# Reading a nanobody interface, swap by swap

The starting design is a nanobody that rests all three of its CDR loops on a nuclear transport factor 2 family protein from Lactococcus.

Target: MKLPKHIEQLLAAQANFDSKAYAANFAETAVVTDEGETYRGPAEIETWNRMTNANYHTVYKPVNFDEEKNVLTVEVSGTFPGSPIVLHQHYIFDAAGKIIKWEVL

Starting binder: QVQLQESGGGSVQAGGSLRLSCVASGSVSNIIRMDWYRQAPGKQRELVAGITIADRTEYGDFVKGRFTISRDNAKNTVYLQMDSLKPEDTAVYYCAAKQRLSLTSSAEYWGHGTQVTVSS

This is the structural model for those sequences.
Amino acid sequence: MKLPKHIEQLLAAQANFDSKAYAANFAETAVVTDEGETYRGPAEIETWNRMTNANYHTVYKPVNFDEEKNVLTVEVSGTFPGSPIVLHQHYIFDAAGKIIKWEVL
Amino acid sequence: QVQLQESGGGSVQAGGSLRLSCVASGSVSNIIRMDWYRQAPGKQRELVAGITIADRTEYGDFVKGRFTISRDNAKNTVYLQMDSLKPEDTAVYYCAAKQRLSLTSSAEYWGHGTQVTVSS
């Protein structure tokens, strides 16, 4: 499966639960939307990822990437109720290829 | 379940200050934001201040720098410092919390409220 550079790096960071490396894939203007809350910029995104990892120990298994819609289908397992689940993660990139938007559909 | 208990309300003269506290107890893991709302008789409940786990704060437009929200994670407590109080700040003040239940679901919890009365 071919993945955008910053999605590949984001998945590698997540495999190590490395929230700083995870957040480095986002532009300074990036927005993550999760459960109706927004996290703006790499510092807030790092905090959000760190807390999610600490609470749920989430492990991602990429299933498919829709290059036209920039949607990554991922199987997510962890310590949360109902694990594993499949999520559809939507990405928007800037001209440099950094992530400027992340959301679950 | 999360239980929220407000304290610090009371009566004060215009221009005075009050500090509200809200303690979360019960199953308090994964609270991702805490808020203060207020409701005066005959009015809709409105956001006063909110704070996220990333320490991002927001304030209702009427606050105009007079109130400050802060939190103490070790105590699962959020505070509202209210300065330069006006009679129009008279309301019941409610604490609210948003807790993440799973990767894709969350719940909201509300305290019982604490009365703030500002006399002219």

Numbering runs sequentially along each chain and follows no antibody scheme. The binder's CDR1 meets target Glu37, Asn55 and Tyr56, while CDR2 lies against the helix bearing target Glu44, Thr47 and Met51. CDR3 reaches acidic Asp34, Glu35 and Glu37 and a hydrophobic patch around Phe80. Every structure and binding change here is a computational prediction, not an observation.

## Variant 1: R56K and S105H

Q: Do R56K and S105H leave predicted binding better or worse than at the start?

A: Far worse. In CDR2, binder Arg56 forms a salt bridge with target Glu44 and lies against Arg40 despite their like charges. In CDR3, the backbone of Ser105 hydrogen-bonds to target Glu35. The variant cannot be placed reliably, so either swap could be responsible.

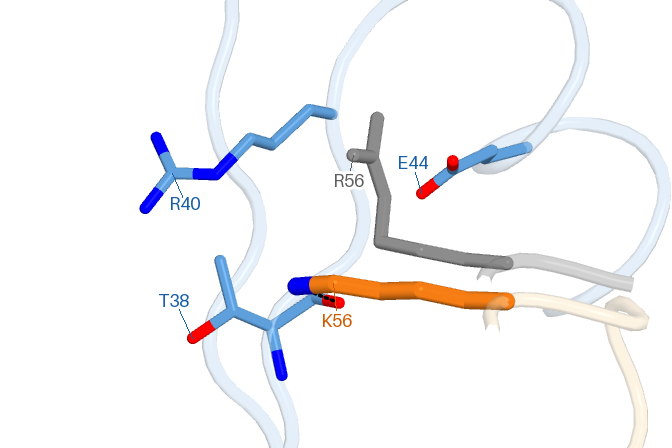
R56K near target Thr38, Arg40 and Glu44, with the old side chain gray, the new one orange and target residues blue. In every panel, a dashed line is a polar contact in that particular model; a bond that most other predictions lack is treated as absent in the text.

## Variant 2: R100L

Q: Is the R100L variant a weaker or stronger partner for the target?

A: Weaker, the model predicts. Binder Arg100, in CDR3, makes a salt bridge with target Asp34, hydrogen-bonds to Thr52 and touches Tyr56. The variant's position is uncertain, but leucine cannot supply those polar side-chain links, which may explain the loss.

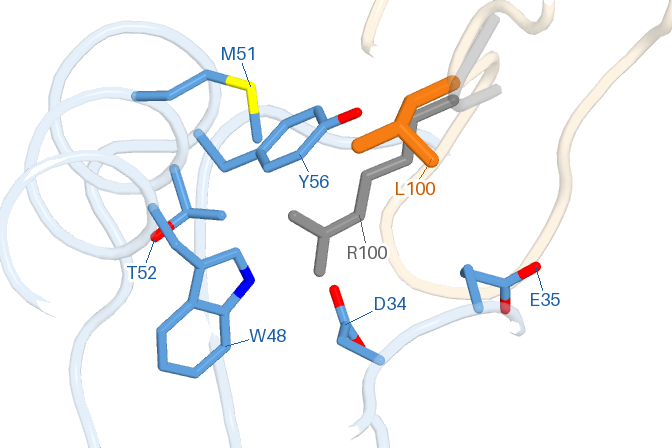
R100L among target Asp34, Thr52 and Tyr56.

## Variant 3: R56N and L101H

Q: Is modelled binding worse or better with R56N and L101H?

A: Much worse. Neutral asparagine cannot keep the salt bridge to target Glu44, whereas binder Leu101, in CDR3, only grazes target Tyr56 and Pro81. No dependable pose emerges. Losing Arg56 is the suspect shared with variant 1, though neither isolates it.

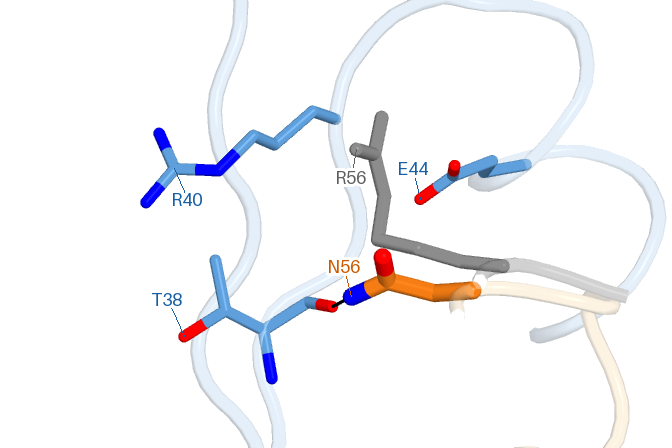
R56N beside target Arg40 and Glu44.

## Variant 4: T52N

Q: Should we expect T52N to keep, gain or lose binding?

A: It is likely to gain. Binder Thr52, in CDR2, hardly reaches target Glu37, but asparagine's longer amide hydrogen-bonds to the backbone of target Thr38. Binder Ile53 and Ala54 now settle against target Tyr39, and Ser106 bonds to target Glu35. The new anchor plausibly seats the loop more snugly. This becomes the best design so far.

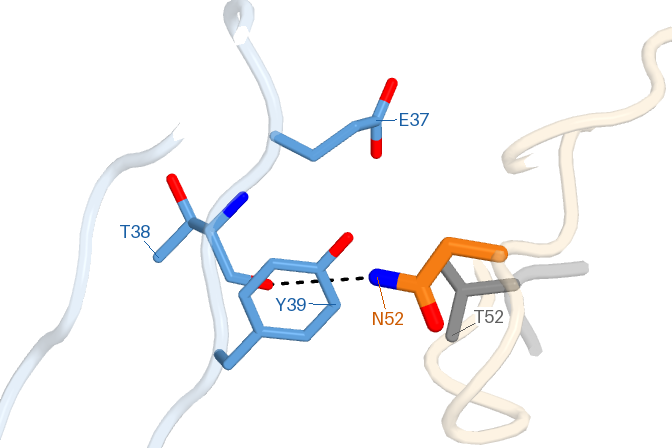
T52N alongside target Glu37, Thr38 and Tyr39.

## Variant 5: I53M and L101Q

Q: Do I53M and L101Q give the target a stronger partner than the best design so far?

A: Yes, a stronger one by prediction. Binder Met53 keeps isoleucine's contacts with target Tyr39 and Met51 and also reaches Trp48, as suits a long, flexible, nonpolar chain. Gln101 stays as peripheral as leucine. Binder Ser102 gains a hydrogen bond to the backbone of target Pro81, while Arg100 loses its bond to target Thr52. The swaps cannot be credited separately, and both carry forward.

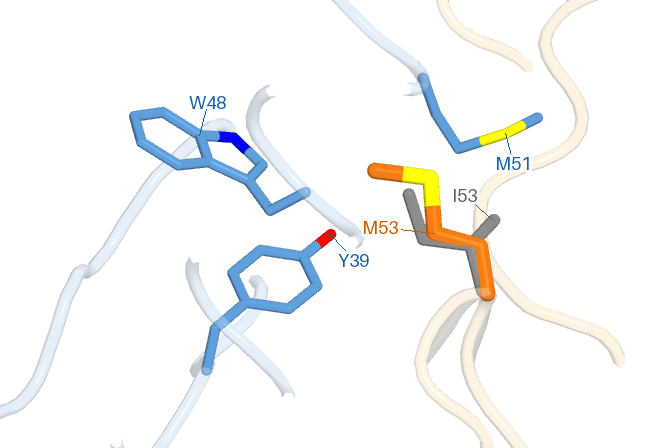
I53M against target Tyr39, Trp48 and Met51.

## Variant 6: M53R and T104Y

Q: What do M53R and T104Y do to the computed strength of the complex?

A: They weaken it greatly. Arginine brings charge to binder Met53's nonpolar site, and tyrosine adds bulk in CDR3, where Thr104 just brushes target Glu35, Ile85 and Leu87. Either might disrupt the fit, but there is no trustworthy pose to tell us.

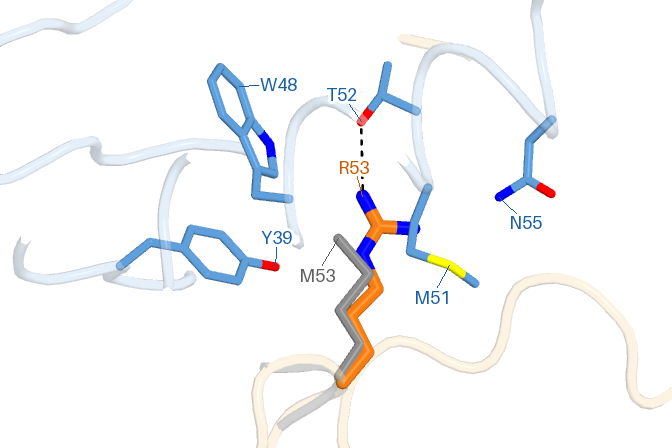
M53R near target Tyr39, Trp48 and Met51.

## Variant 7: N30F

Q: Does N30F leave predicted binding better or worse than in the best design so far?

A: Better. In CDR1, binder Asn30 hydrogen-bonds to target Asn55. Phenylalanine gives that up and spreads across target Met51, Thr52, Asn55 and Tyr56. Binder Arg100 also comes against target Glu35, while Ser102 and Ser105 lose their bonds to target Pro81 and Glu35. Broad ring contact apparently outweighs the lost hydrogen bonds. Phe30 joins T52N, I53M and L101Q in the best design so far.

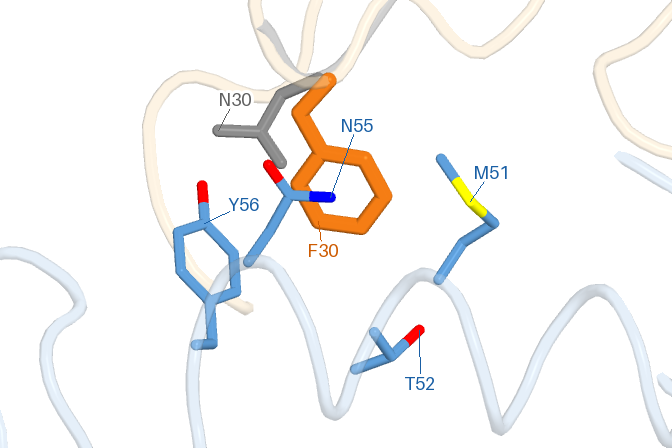
N30F beside target Met51, Thr52, Asn55 and Tyr56.

## Variant 8: F30T

Q: Is the F30T variant a weaker or stronger partner?

A: Weaker, in the model. Threonine barely reaches target Asn55 and Tyr56 and leaves Met51 and Thr52 behind. New backbone hydrogen bonds, from binder Ser29 to target Asn55 and from Ser105 to target Glu35, seem not to make up for the missing ring.

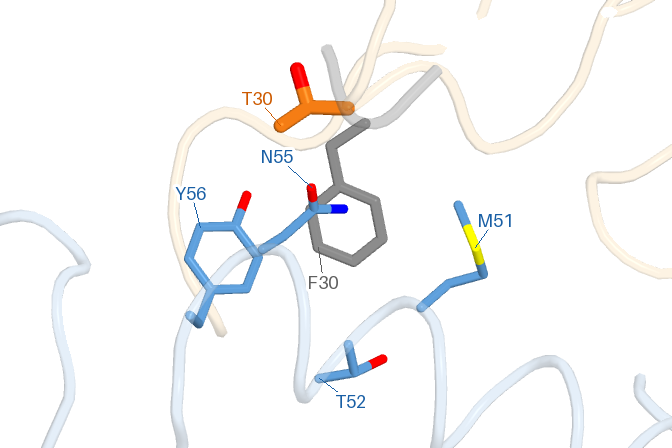
F30T facing target Met51, Thr52, Asn55 and Tyr56.

## Variant 9: F30L

Q: Is computed binding worse or better with F30L?

A: Far worse. Leucine still lies against target Asn55 and Tyr56 but misses Met51 and Thr52, and binder Arg100 leaves target Glu35. Being hydrophobic is apparently not enough without the ring's reach. The contacts do not explain why leucine fares worse than threonine.

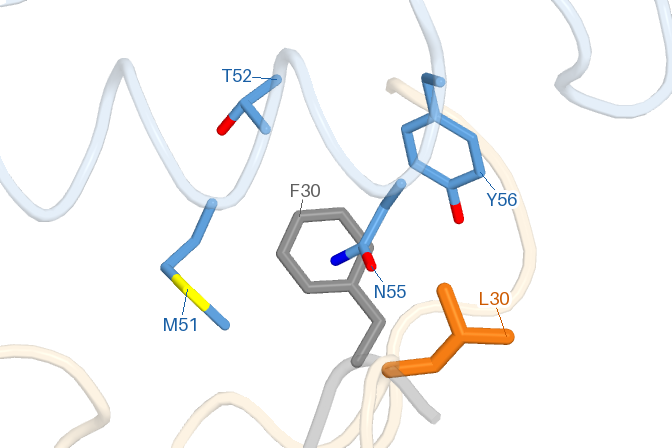
F30L near target Met51, Thr52, Asn55 and Tyr56.

## Variant 10: Q101T

Q: Is Q101T expected to keep, gain or lose binding?

A: It is likely to keep about the same binding. Threonine, like glutamine, only skims target Tyr56 and Pro81, so this edge position probably contributes little. Binder Ser102 regains its bond to the backbone of target Pro81 without evident benefit. Gln101 stays.

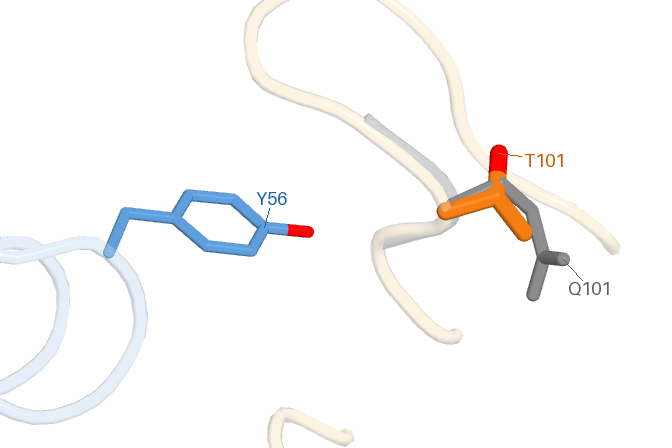
Q101T next to target Tyr56.

## Variant 11: F30L and I32L

Q: Do F30L and I32L together give the target a stronger partner?

A: No, a much weaker one is predicted. Binder Leu30 again misses target Met51 and Thr52, and nearby position 32 shifts its contact from target Glu37 to Glu35. F30L alone already costs heavily, so we can say only that I32L does not rescue it.

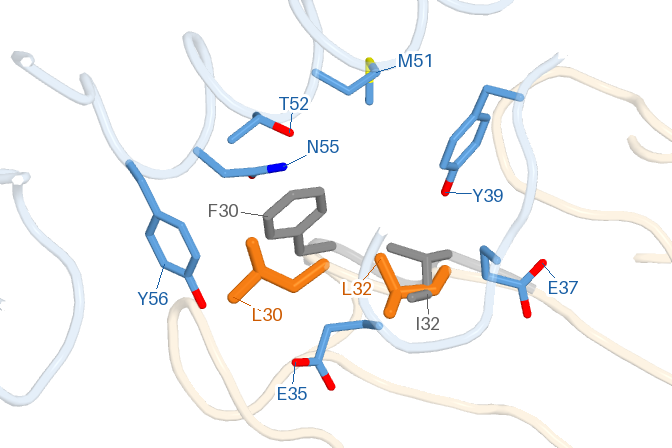
F30L and I32L with target Glu35, Glu37, Met51, Thr52, Asn55 and Tyr56.

## Variant 12: S102F and S105D

Q: What do S102F and S105D do to the modelled strength of the complex?

A: They weaken it sharply. In CDR3, Phe102 contacts target Tyr56, Phe80 and Ile85 but lacks Ser102's backbone hydrogen bond to Tyr56, and binder Leu103 loses target Val76 and Phe80. Ser105 sits lightly by target Glu35, whereas Asp105 holds no lasting contact. The ring may displace Leu103, or like charges may repel. A new salt bridge from binder Arg100 to Glu35 does not compensate.

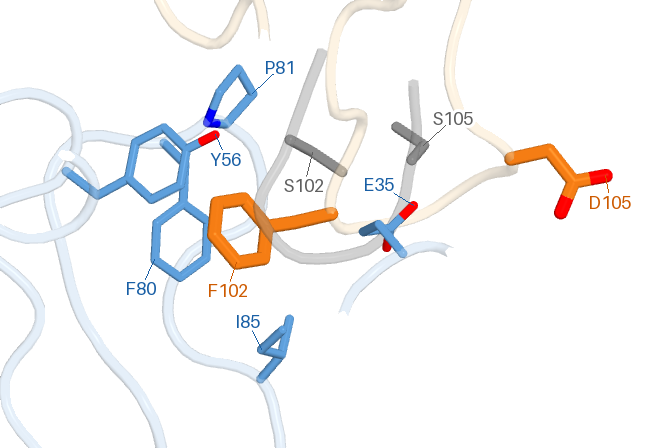
S102F and S105D near target Glu35, Tyr56, Phe80 and Ile85.

## Variant 13: R100H and T104R

Q: Do R100H and T104R leave predicted binding better or worse?

A: Neither; it looks about equal. Binder His100 still lies against target Glu35 and Tyr56 but drops the salt bridge to Asp34. Arg104, replacing a threonine that scarcely makes contact, takes over that bridge and touches target Leu87 and Val104. Together with R100L, this suggests that Asp34 needs a positive partner, which can come from either position. Neither swap is kept.

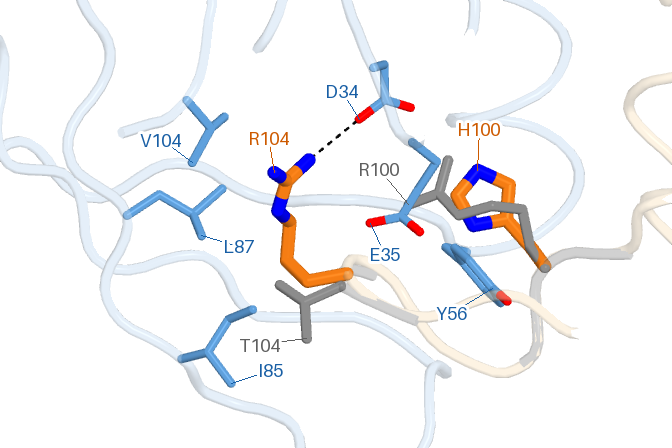
R100H and T104R around target Asp34, Glu35, Tyr56, Leu87 and Val104.

## Variant 14: F30D

Q: Is the F30D variant a weaker or stronger partner?

A: Much weaker, according to the prediction. Aspartate hydrogen-bonds to target Asn55 and Tyr56, and binder Arg100 and Ser105 recover their earlier bonds. Yet position 30 again loses target Met51 and Thr52, and partly burying a negative charge probably adds to the cost. More hydrogen bonds need not mean a better design.

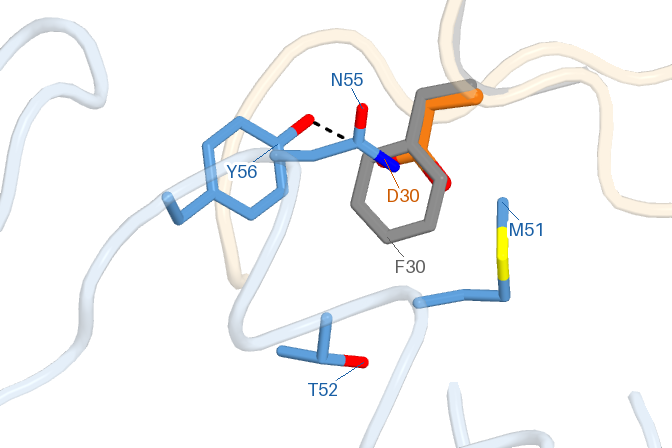
F30D beside target Met51, Thr52, Asn55 and Tyr56.

## Variant 15: L103K and S105V

Q: Is modelled binding worse or better with L103K and S105V?

A: Far worse. Binder Leu103 nestles against target Val76, Phe80 and Leu87. Lysine keeps Phe80 but trades the others for Tyr56 and Ile85, while Val105 gains a backbone hydrogen bond to target Glu35. Charge in this greasy patch is a plausible culprit, though the swaps are not separated.

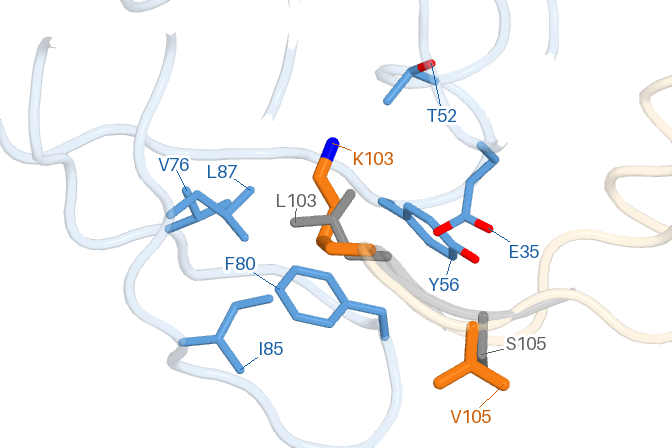
L103K and S105V among target Glu35, Tyr56, Val76, Phe80, Ile85 and Leu87.

## Variant 16: S102M

Q: Is S102M expected to keep, gain or lose binding?

A: It is likely to lose a great deal. Methionine touches target Pro81, but the backbone hydrogen bond to target Tyr56 disappears, as it does with phenylalanine. Small serine may let the loop take the shape that this bond needs.

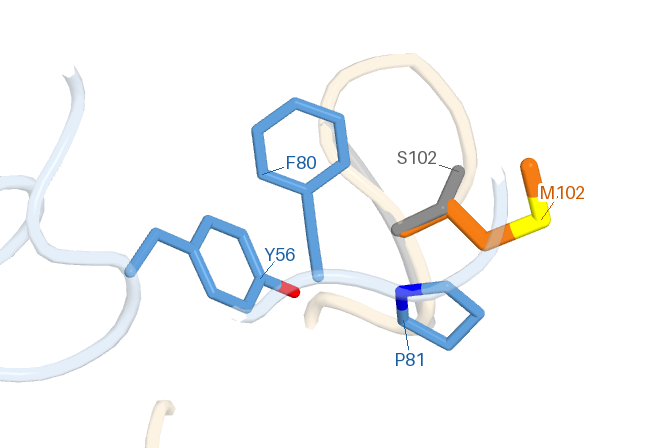
S102M near target Tyr56, Phe80 and Pro81.

## What this target wants

The best design overall is variant 7, carrying N30F, T52N, I53M and L101Q. It is predicted to bind far better than the start, with a confidently modelled interface.

Final binder: QVQLQESGGGSVQAGGSLRLSCVASGSVSFIIRMDWYRQAPGKQRELVAGINMADRTEYGDFVKGRFTISRDNAKNTVYLQMDSLKPEDTAVYYCAAKQRQSLTSSAEYWGHGTQVTVSS

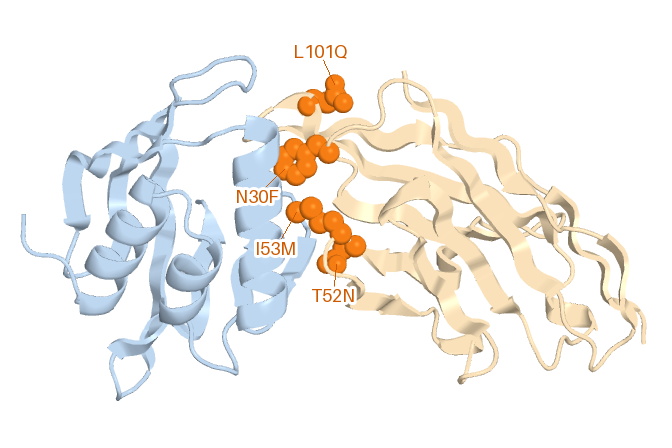
The final complex, with the target pale blue, the binder pale orange and side chains that differ from the start as orange spheres.

The predictions favor phenylalanine at binder position 30, covering target Met51 through Tyr56, and asparagine at 52, bonding to the target's Thr38 backbone. They favor a small serine at 102 and, on evidence from paired swaps, nonpolar side chains at 53 and 103: methionine by target Trp48 and leucine by target Phe80.

The target's acidic residues are met by positive binder side chains: Arg100, or perhaps Arg104, for Asp34, and Arg56 for Glu44. Binder Arg33 and Lys98 pair with target Glu37, though neither is varied here. Position 101 accepts glutamine or threonine.

The predictions argue against smaller or acidic residues at 30, bulk at 102 and leaving target Asp34 unpaired. More tentatively, they discourage replacing Arg56 or putting charge at 53 or 103.